# Side chains at the interface of an antibody Fv and a Spirosoma OmpA family protein

The starting design was an antibody Fv that sat across the loops, strands and helical surface of an OmpA family protein from Spirosoma. Every structure and effect described here was predicted, with no input from binding measurements.

Target sequence, possibly a single domain: MLIAPKGEPTQLKSIRFAQSKPELLPESQAELDQLLAFMNGNPKAEIELAGHTDNQGNFEENVQLSRLRVEAVKEYLVRNGIAASRVTAKGYGPSRPIASNNHEETRRLNRRVEFTVTKE

Starting design: VH: QVQLVQSGAEVKKPGSSVKVSCKASGGSFSSPSLWVSWVRQAPGQGLEWMGGITPAFGFANYAQKFQGRVTITADESTSTAYMELSSLRSEDTAVYYCARDVPARGMNVWGQGTTVTVSS VL: DIQMTQSPSSVSTSVGDRVTITCRASQDIRKELAWYQQKPGKAPKLLIYDASRLQSGVPSRFSGSGSGTDFTLTISTLQPEDFATYYCQQSYRLSFTFGGGTKVDIK

Computed backbone of the complex, before any changes:
């Protein structure tokens, strides 16, 4: 069960994508279903899905990749009955790092997907 | 709810340093994607972003203008962030604010501000 | 850095007027723009985030619009408590930057 305080980002740790692509991988299914259950159990909640990358590669391409990835998560929710107006999907690319990009052990922490409850 | 309480006003001589604290009350800095941003405002002037830190990781980012003179740190265990500005000049006279800053919400909680006066 | 240009720098206006403030980014920032209100001696207060989303507790007379490079804050029917300085701010790319501000004063 996902527990998400309003206004604090919650990481979706098990959501996985094909390398350099927005395609969701099958191991994402359990956490996608947990997110869906959260949205159904909190029918007034609105969320932002935030995609993030490390700083490797082109900035604009990373913004777009991160956006397309979280749009795939939104599409899953909408296809399973969540109103599109309840979900905003935004790609931040590398603009919101949480750890240093200088070493792989910390850089991997920046490659993440989060959601934040923006209304409830 | 969450409040940010900053250290008191300071009067400094040119060439010295100042360290301003920003403590969360009624909440914490434990979320990995939570930033504490520092914004200053010289008398009669606009707002200027100086930098920010993810307290959970101790990772700071700086505005280019302040790179080399500003150091932003945090102590997650005490829910306190710090901003230290060195080699002070009279144009560093300003009110210094900290703010809780998240991607989905912007800077939605601000400290009360700390006045730093640099005079010879 | 991405420069944010606000206009006008000040406006003299009356209670009940419609006020429009613009903000132009030096490059495409998508919708990564916030608007802040600041009264003298006080910290800024967030009004609008994501270009058009109203912060909780902010009156509906405030609205934001725009994307890309051109953004607008509108106060539909100015109230006495709305005399303040307004700032836009981009969070698309580090370093985050503010506009120069727009002072809304009583006529």

Residues are numbered sequentially along each chain, not by an antibody scheme. Binder residues carry VH or VL, and all others belong to the target.

VH lay along the target loop from R96 to S100, with salt bridges from VH D101 to R96 and from VH R100 to E8. VL covered the helical residues F59, E60 and V63, and met the strand residue K90 with VL E32 and VL D50. Each design was built from and compared with the best so far, called the parent.

## 1. VL R30Y and VL S91E

VL R30 in CDR-L1 formed a salt bridge with target E60, while VL S91 in CDR-L3 only grazed S95 and R96. Swapping both was predicted to be severely damaging, and the parent was kept.

The Fv adopted a different pose, with VL Y30 against H103 and E105 and VL E91 just reaching S100. Losing a charge pair while adding an acid near the interface may have disfavored the original arrangement.

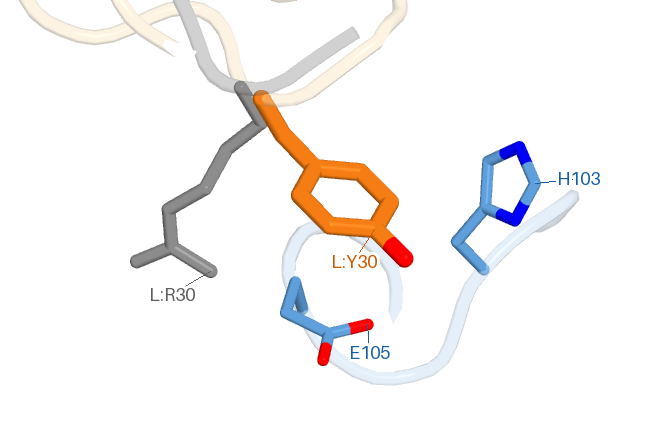
VL R30Y near target H103 and E105, with the parent laid onto the new pose (old side chain gray, new orange, target residues blue). These views use one predicted model apiece and draw its polar contacts as dashes; the text follows the consensus of the predictions, so the two can differ.

## 2. VH N61K, VL Y92D and VL F96N

VH N61 in CDR-H2 brushed target P97. In CDR-L3, VL F96 rested on R96, while VL Y92 lay against F59 and V63 and hydrogen-bonded to E60 and, through its backbone, S95. The swaps were predicted to be highly damaging and were dropped.

The Fv could not be placed reliably. Trading two aromatic rings for small polar groups probably removed useful packing.

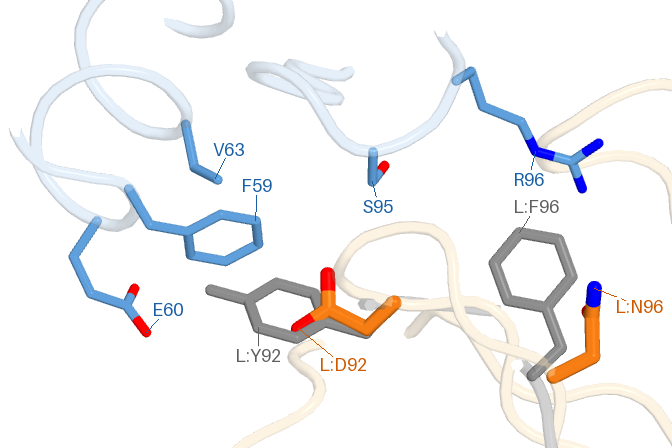
VL Y92D and VL F96N laid onto the parent's pose, with target F59, E60, V63 and R96.

## 3. VH F57S

The ring of VH F57 in CDR-H2 leaned on target I98 and L109. Serine here was predicted to be advantageous, and this design became the parent.

VH S57 hydrogen-bonded to the backbone of I98, while VH T54 lost its own bond there. VH W35 gained a hydrogen bond to the backbone of P97. An exposed loop offers polar backbone groups even where its side chains are hydrophobic, and a small hydroxyl side chain may have suited these better than a bulky ring.

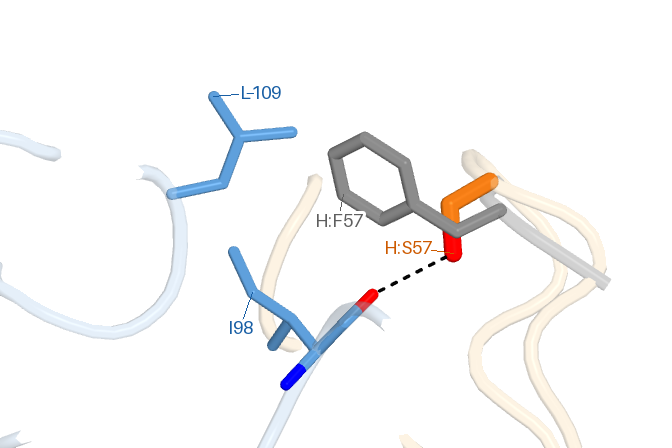
VH F57S beside target I98 and L109.

## 4. VL R53I, VL Y92H and VL L94V

VL R53 in CDR-L2 hydrogen-bonded to target T88, VL Y92 engaged F59, E60 and V63, and VL L94 touched P97. Together these swaps were predicted to be strongly damaging, so the parent stayed.

No dependable pose emerged. Isoleucine cannot make arginine's side-chain hydrogen bond, and the smaller CDR-L3 residues may have left gaps.

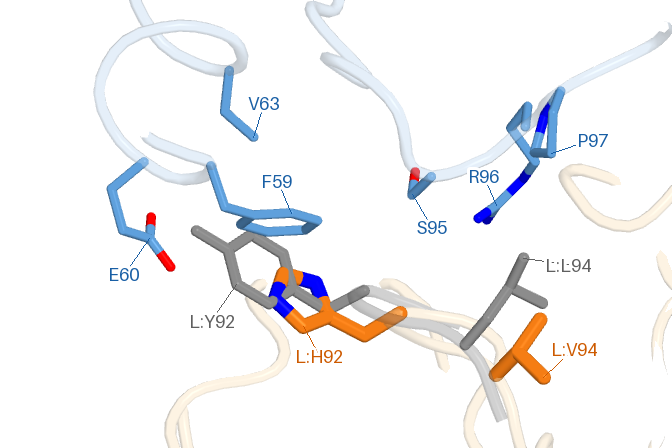
VL Y92H and VL L94V with target F59, E60, V63 and P97.

## 5. VH S33N and VL Y92W

VH S33 in CDR-H1 sat against target P9 and hydrogen-bonded to E114, while VL Y92 bonded to E60 beside F59 and V63. Enlarging both was predicted to be very damaging, and neither swap was kept.

The binding pose became uncertain. Asparagine may have crowded the serine's site, and tryptophan, though aromatic, lacks tyrosine's hydroxyl.

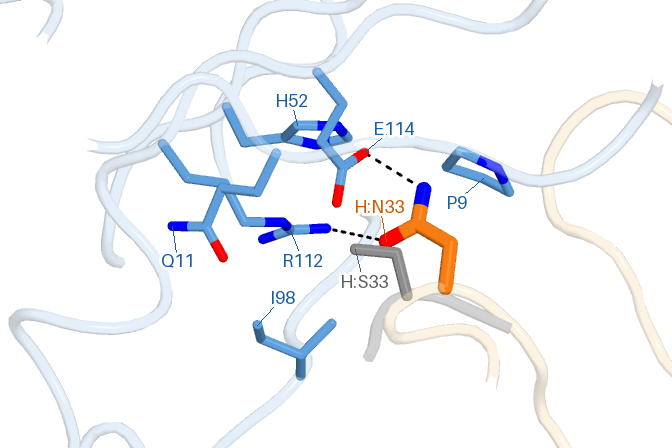
VH S33N among target P9, R112 and E114.

## 6. VH R100N, VL D50P and VL F96L

VH R100 in CDR-H3 paired with target E8, VL D50 in CDR-L2 paired with K90, and VL F96 contacted R96. This combination, predicted to be severely damaging, was set aside.

There was no trustworthy pose to inspect. Neutral replacements could preserve neither salt bridge, and proline may also have distorted CDR-L2.

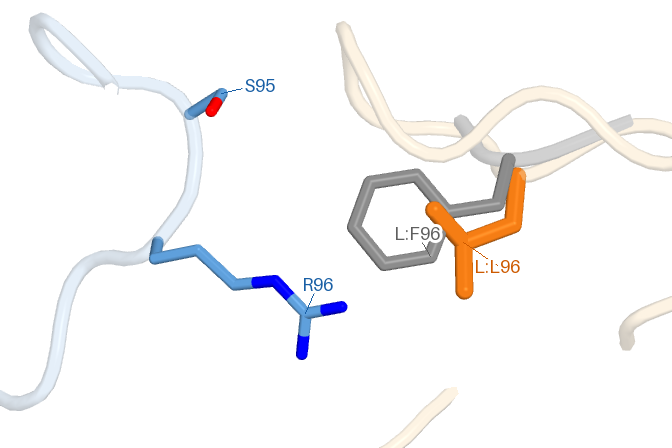
VL F96L laid onto the parent's pose, near target S95 and R96.

## 7. VH T54S, VL R30Y and VL D50E

VH T54 in CDR-H2 touched target I98, while VL R30 and VL D50 formed salt bridges with E60 and K90, respectively. The swaps were predicted to be highly damaging, leaving the parent in place.

The Fv's position was unresolved. Both designs containing VL R30Y fared badly, suggesting that the charge pair with E60 mattered, although neither isolated that swap.

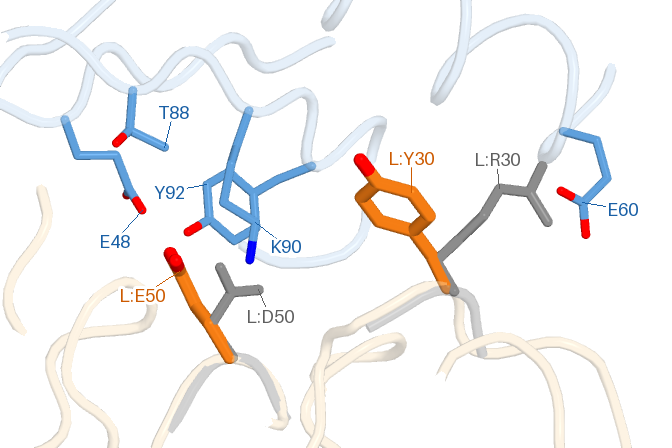
VL R30Y and VL D50E laid onto the parent's pose, with target E48, E60 and K90.

## 8. VH S33H and VL Y92F

VH S33 and VL Y92 hydrogen-bonded to target E114 and E60, respectively. Histidine and phenylalanine in their places were predicted to be strongly damaging, and the design was discarded.

No pose could be assigned with confidence. Each swap removed a hydroxyl, a good partner for a carboxylate, so either loss or the bulk of histidine could have been responsible.

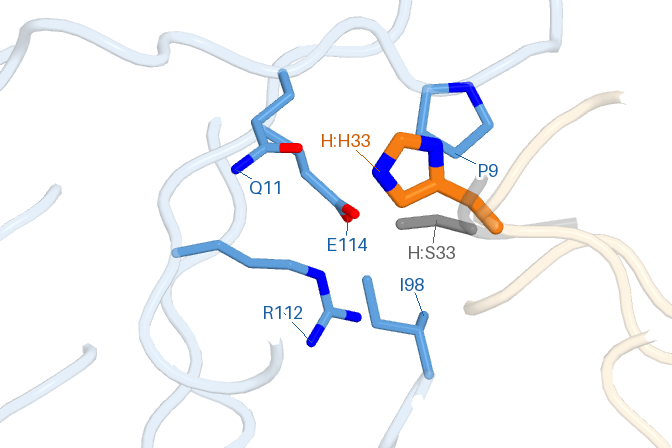
VH S33H among target P9, R112 and E114.

## 9. VH R100V

VH R100 reached from the base of CDR-H3 to form its salt bridge with target E8. Valine was predicted to be severely damaging and was not adopted.

This swap alone left the Fv without a reliable pose. A short, neutral side chain cannot replace arginine's reach or charge, so the lost bridge was a likely cause, though the arginine may also have supported the loop's shape. The result with VH R100N fitted the same reading.

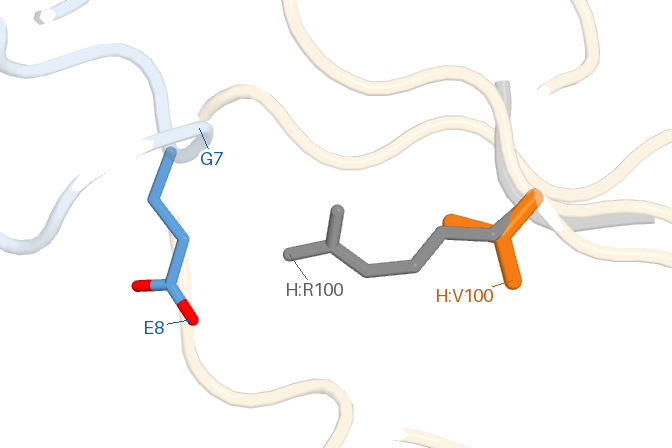
VH R100V laid onto the parent's pose, near target G7 and E8.

## 10. VH R105A and VL E32Q

VH R105 in CDR-H3 made only glancing contact with target T118, and VL E32 in CDR-L1 formed a salt bridge with K90. Neutralizing both was predicted to be advantageous, and both swaps joined VH F57S in the new parent.

VH A105 had no persistent target contact, while VL Q32 settled against target K90 and Y92. Since VL D50 still paired with K90, a second acid may have been unnecessary. The gain could have come from either swap.

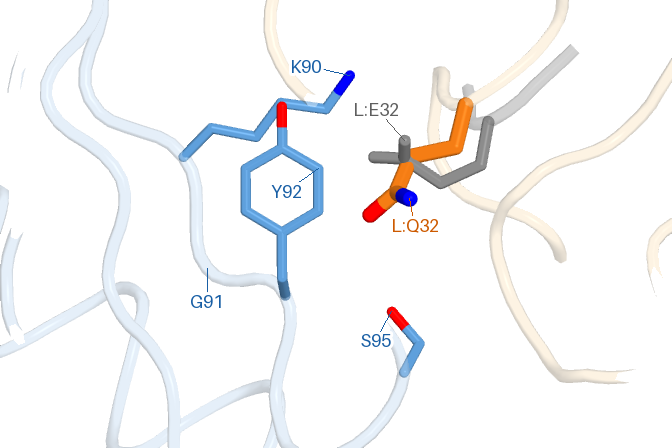
VL E32Q beside target K90 and Y92.

## 11. VH S31F, VL D50E and VL Y92F

VH S31 in CDR-H1 skimmed target E8 and P9. VL D50 paired with K90 but lay near the like-charged E48, and VL Y92 retained its contacts with F59, E60 and V63. The three swaps were predicted to be very damaging, and the parent stood.

No convincing pose was found. VL D50E and VL Y92F had each appeared in an earlier poor design, hinting that the acid's length and the tyrosine's hydroxyl mattered, but neither was tested alone.

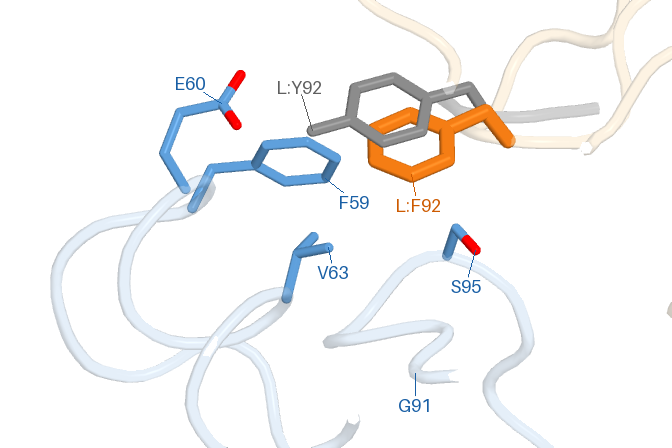
VL Y92F laid onto the parent's pose, with target F59, E60 and V63.

## 12. VH V102W, VH A104K and VL R93M

In CDR-H3, VH V102 touched target P9, and VH A104 fitted against E48 and T116. VL R93 in CDR-L3 lay on F59. Replacing all three was predicted to be highly damaging, so none was carried forward.

The Fv had no well-defined placement. Lysine might in principle have paired with E48, but two much larger side chains may have overfilled the space beneath CDR-H3.

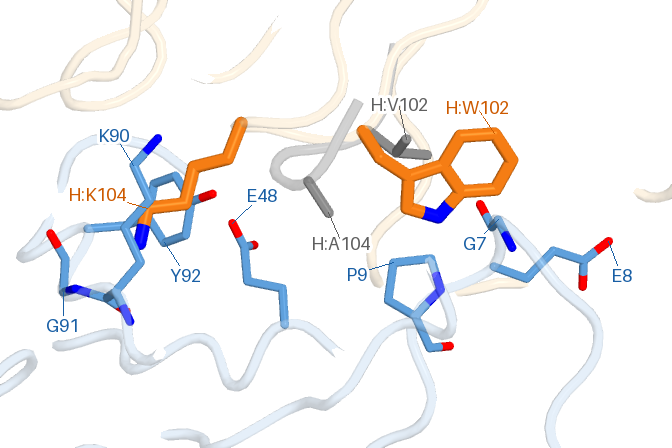
VH A104K and VH V102W laid onto the parent's pose, with target P9, E48 and K90.

## 13. VH F59Y and VH P103M

VH F59 in CDR-H2 covered target P97 through S100. VH P103 in CDR-H3 nestled against target Y92 and R96, its backbone hydrogen-bonding to that tyrosine. The pair of swaps was predicted to be strongly damaging and was dropped.

The pose was too uncertain to reveal new contacts. Removing proline may have loosened CDR-H3, or the added hydroxyl may have fitted poorly against the target loop.

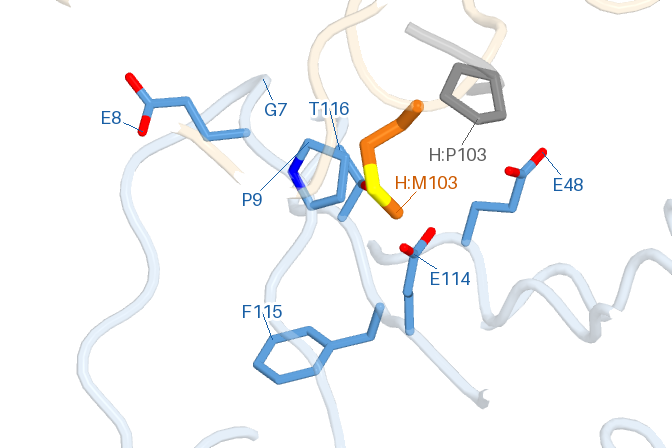
VH P103M with target P9, E48, E114 and T116.

## 14. VH S31A, VH V102T and VH A105F

VH S31 lightly touched target E8 and P9, VH V102 rested on P9, and VH A105 had no lasting partner. These swaps were predicted to be advantageous, and all three entered the parent.

VH A31 only grazed E8. VH T102, similar in shape to valine, kept the P9 contact and hydrogen-bonded through its backbone to R96. VH F105 lay against G7 and T118, and VL D50 was no longer close to E48. Added packing, the new bond and reduced repulsion could each have contributed.

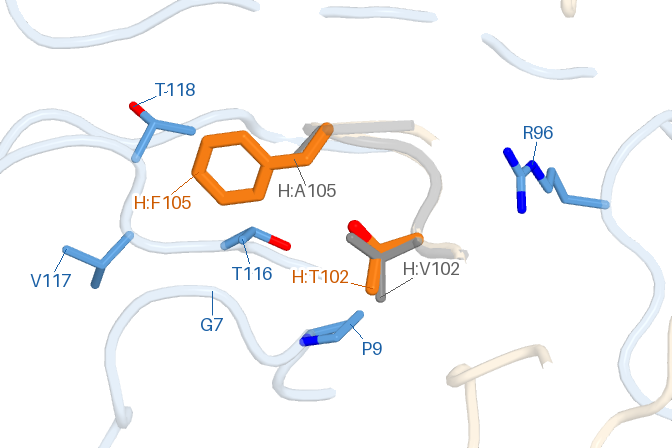
VH V102T and VH A105F with target G7, P9, R96 and T118.

## 15. VL R93N

The long side chain of VL R93 lay against target F59. Asparagine was predicted to be severely damaging, and the parent was retained.

VL N93 made only faint contact with F59 and S95, while VL Q32 exchanged its packing against K90 for a hydrogen bond. Arginine can offer an aromatic ring both a broad surface and a positive charge, and losing that contact plausibly drove the decline.

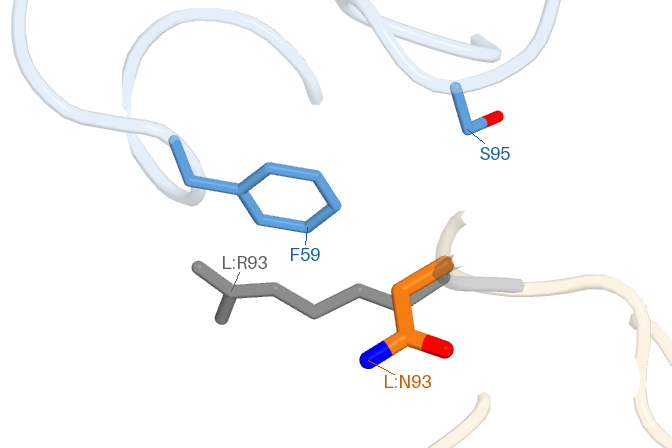
VL R93N beside target F59 and S95.

## The resulting design and what the target wanted

Design 14 was the best overall, carrying VH S31A, VH F57S, VH V102T, VH R105F (by way of alanine) and VL E32Q. Together, these swaps were predicted to be highly advantageous over the start, with a confidently modelled interface.

Final sequence: VH: QVQLVQSGAEVKKPGSSVKVSCKASGGSFSAPSLWVSWVRQAPGQGLEWMGGITPASGFANYAQKFQGRVTITADESTSTAYMELSSLRSEDTAVYYCARDTPAFGMNVWGQGTTVTVSS VL: DIQMTQSPSSVSTSVGDRVTITCRASQDIRKQLAWYQQKPGKAPKLLIYDASRLQSGVPSRFSGSGSGTDFTLTISTLQPEDFATYYCQQSYRLSFTFGGGTKVDIK

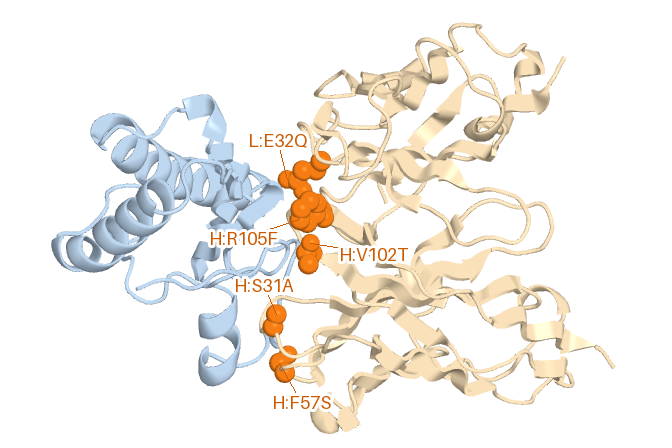
The whole final complex, with the target pale blue, the binder pale orange and side chains that differ from the start as orange spheres.

The predictions most clearly favored arginine at VH 100, facing target E8, and at VL 93, against F59, along with a small hydrogen-bonding serine at VH 57 beside the I98 backbone. Single swaps supported each choice.

Combined swaps gave weaker support for VL R30 and VL Y92 at E60, the short acid VL D50 and neutral VL Q32 at K90, and the small hydroxyl of VH S33 at E114. The favored CDR-H3 had compact residues at VH 102 to 104 and an aromatic ring at VH 105. Around the target loop from R96 to S100, the best design retained the aromatics VH W35, VH F59 and VL F96 and the acid VH D101, though none was tested alone.

The predictions argued against shortening and neutralizing VH R100 or VL R93 and, more tentatively, against replacing VL Y92, removing the charge partners of E60 and K90 altogether, or adding bulk at VH 33 and VH 102 to 104.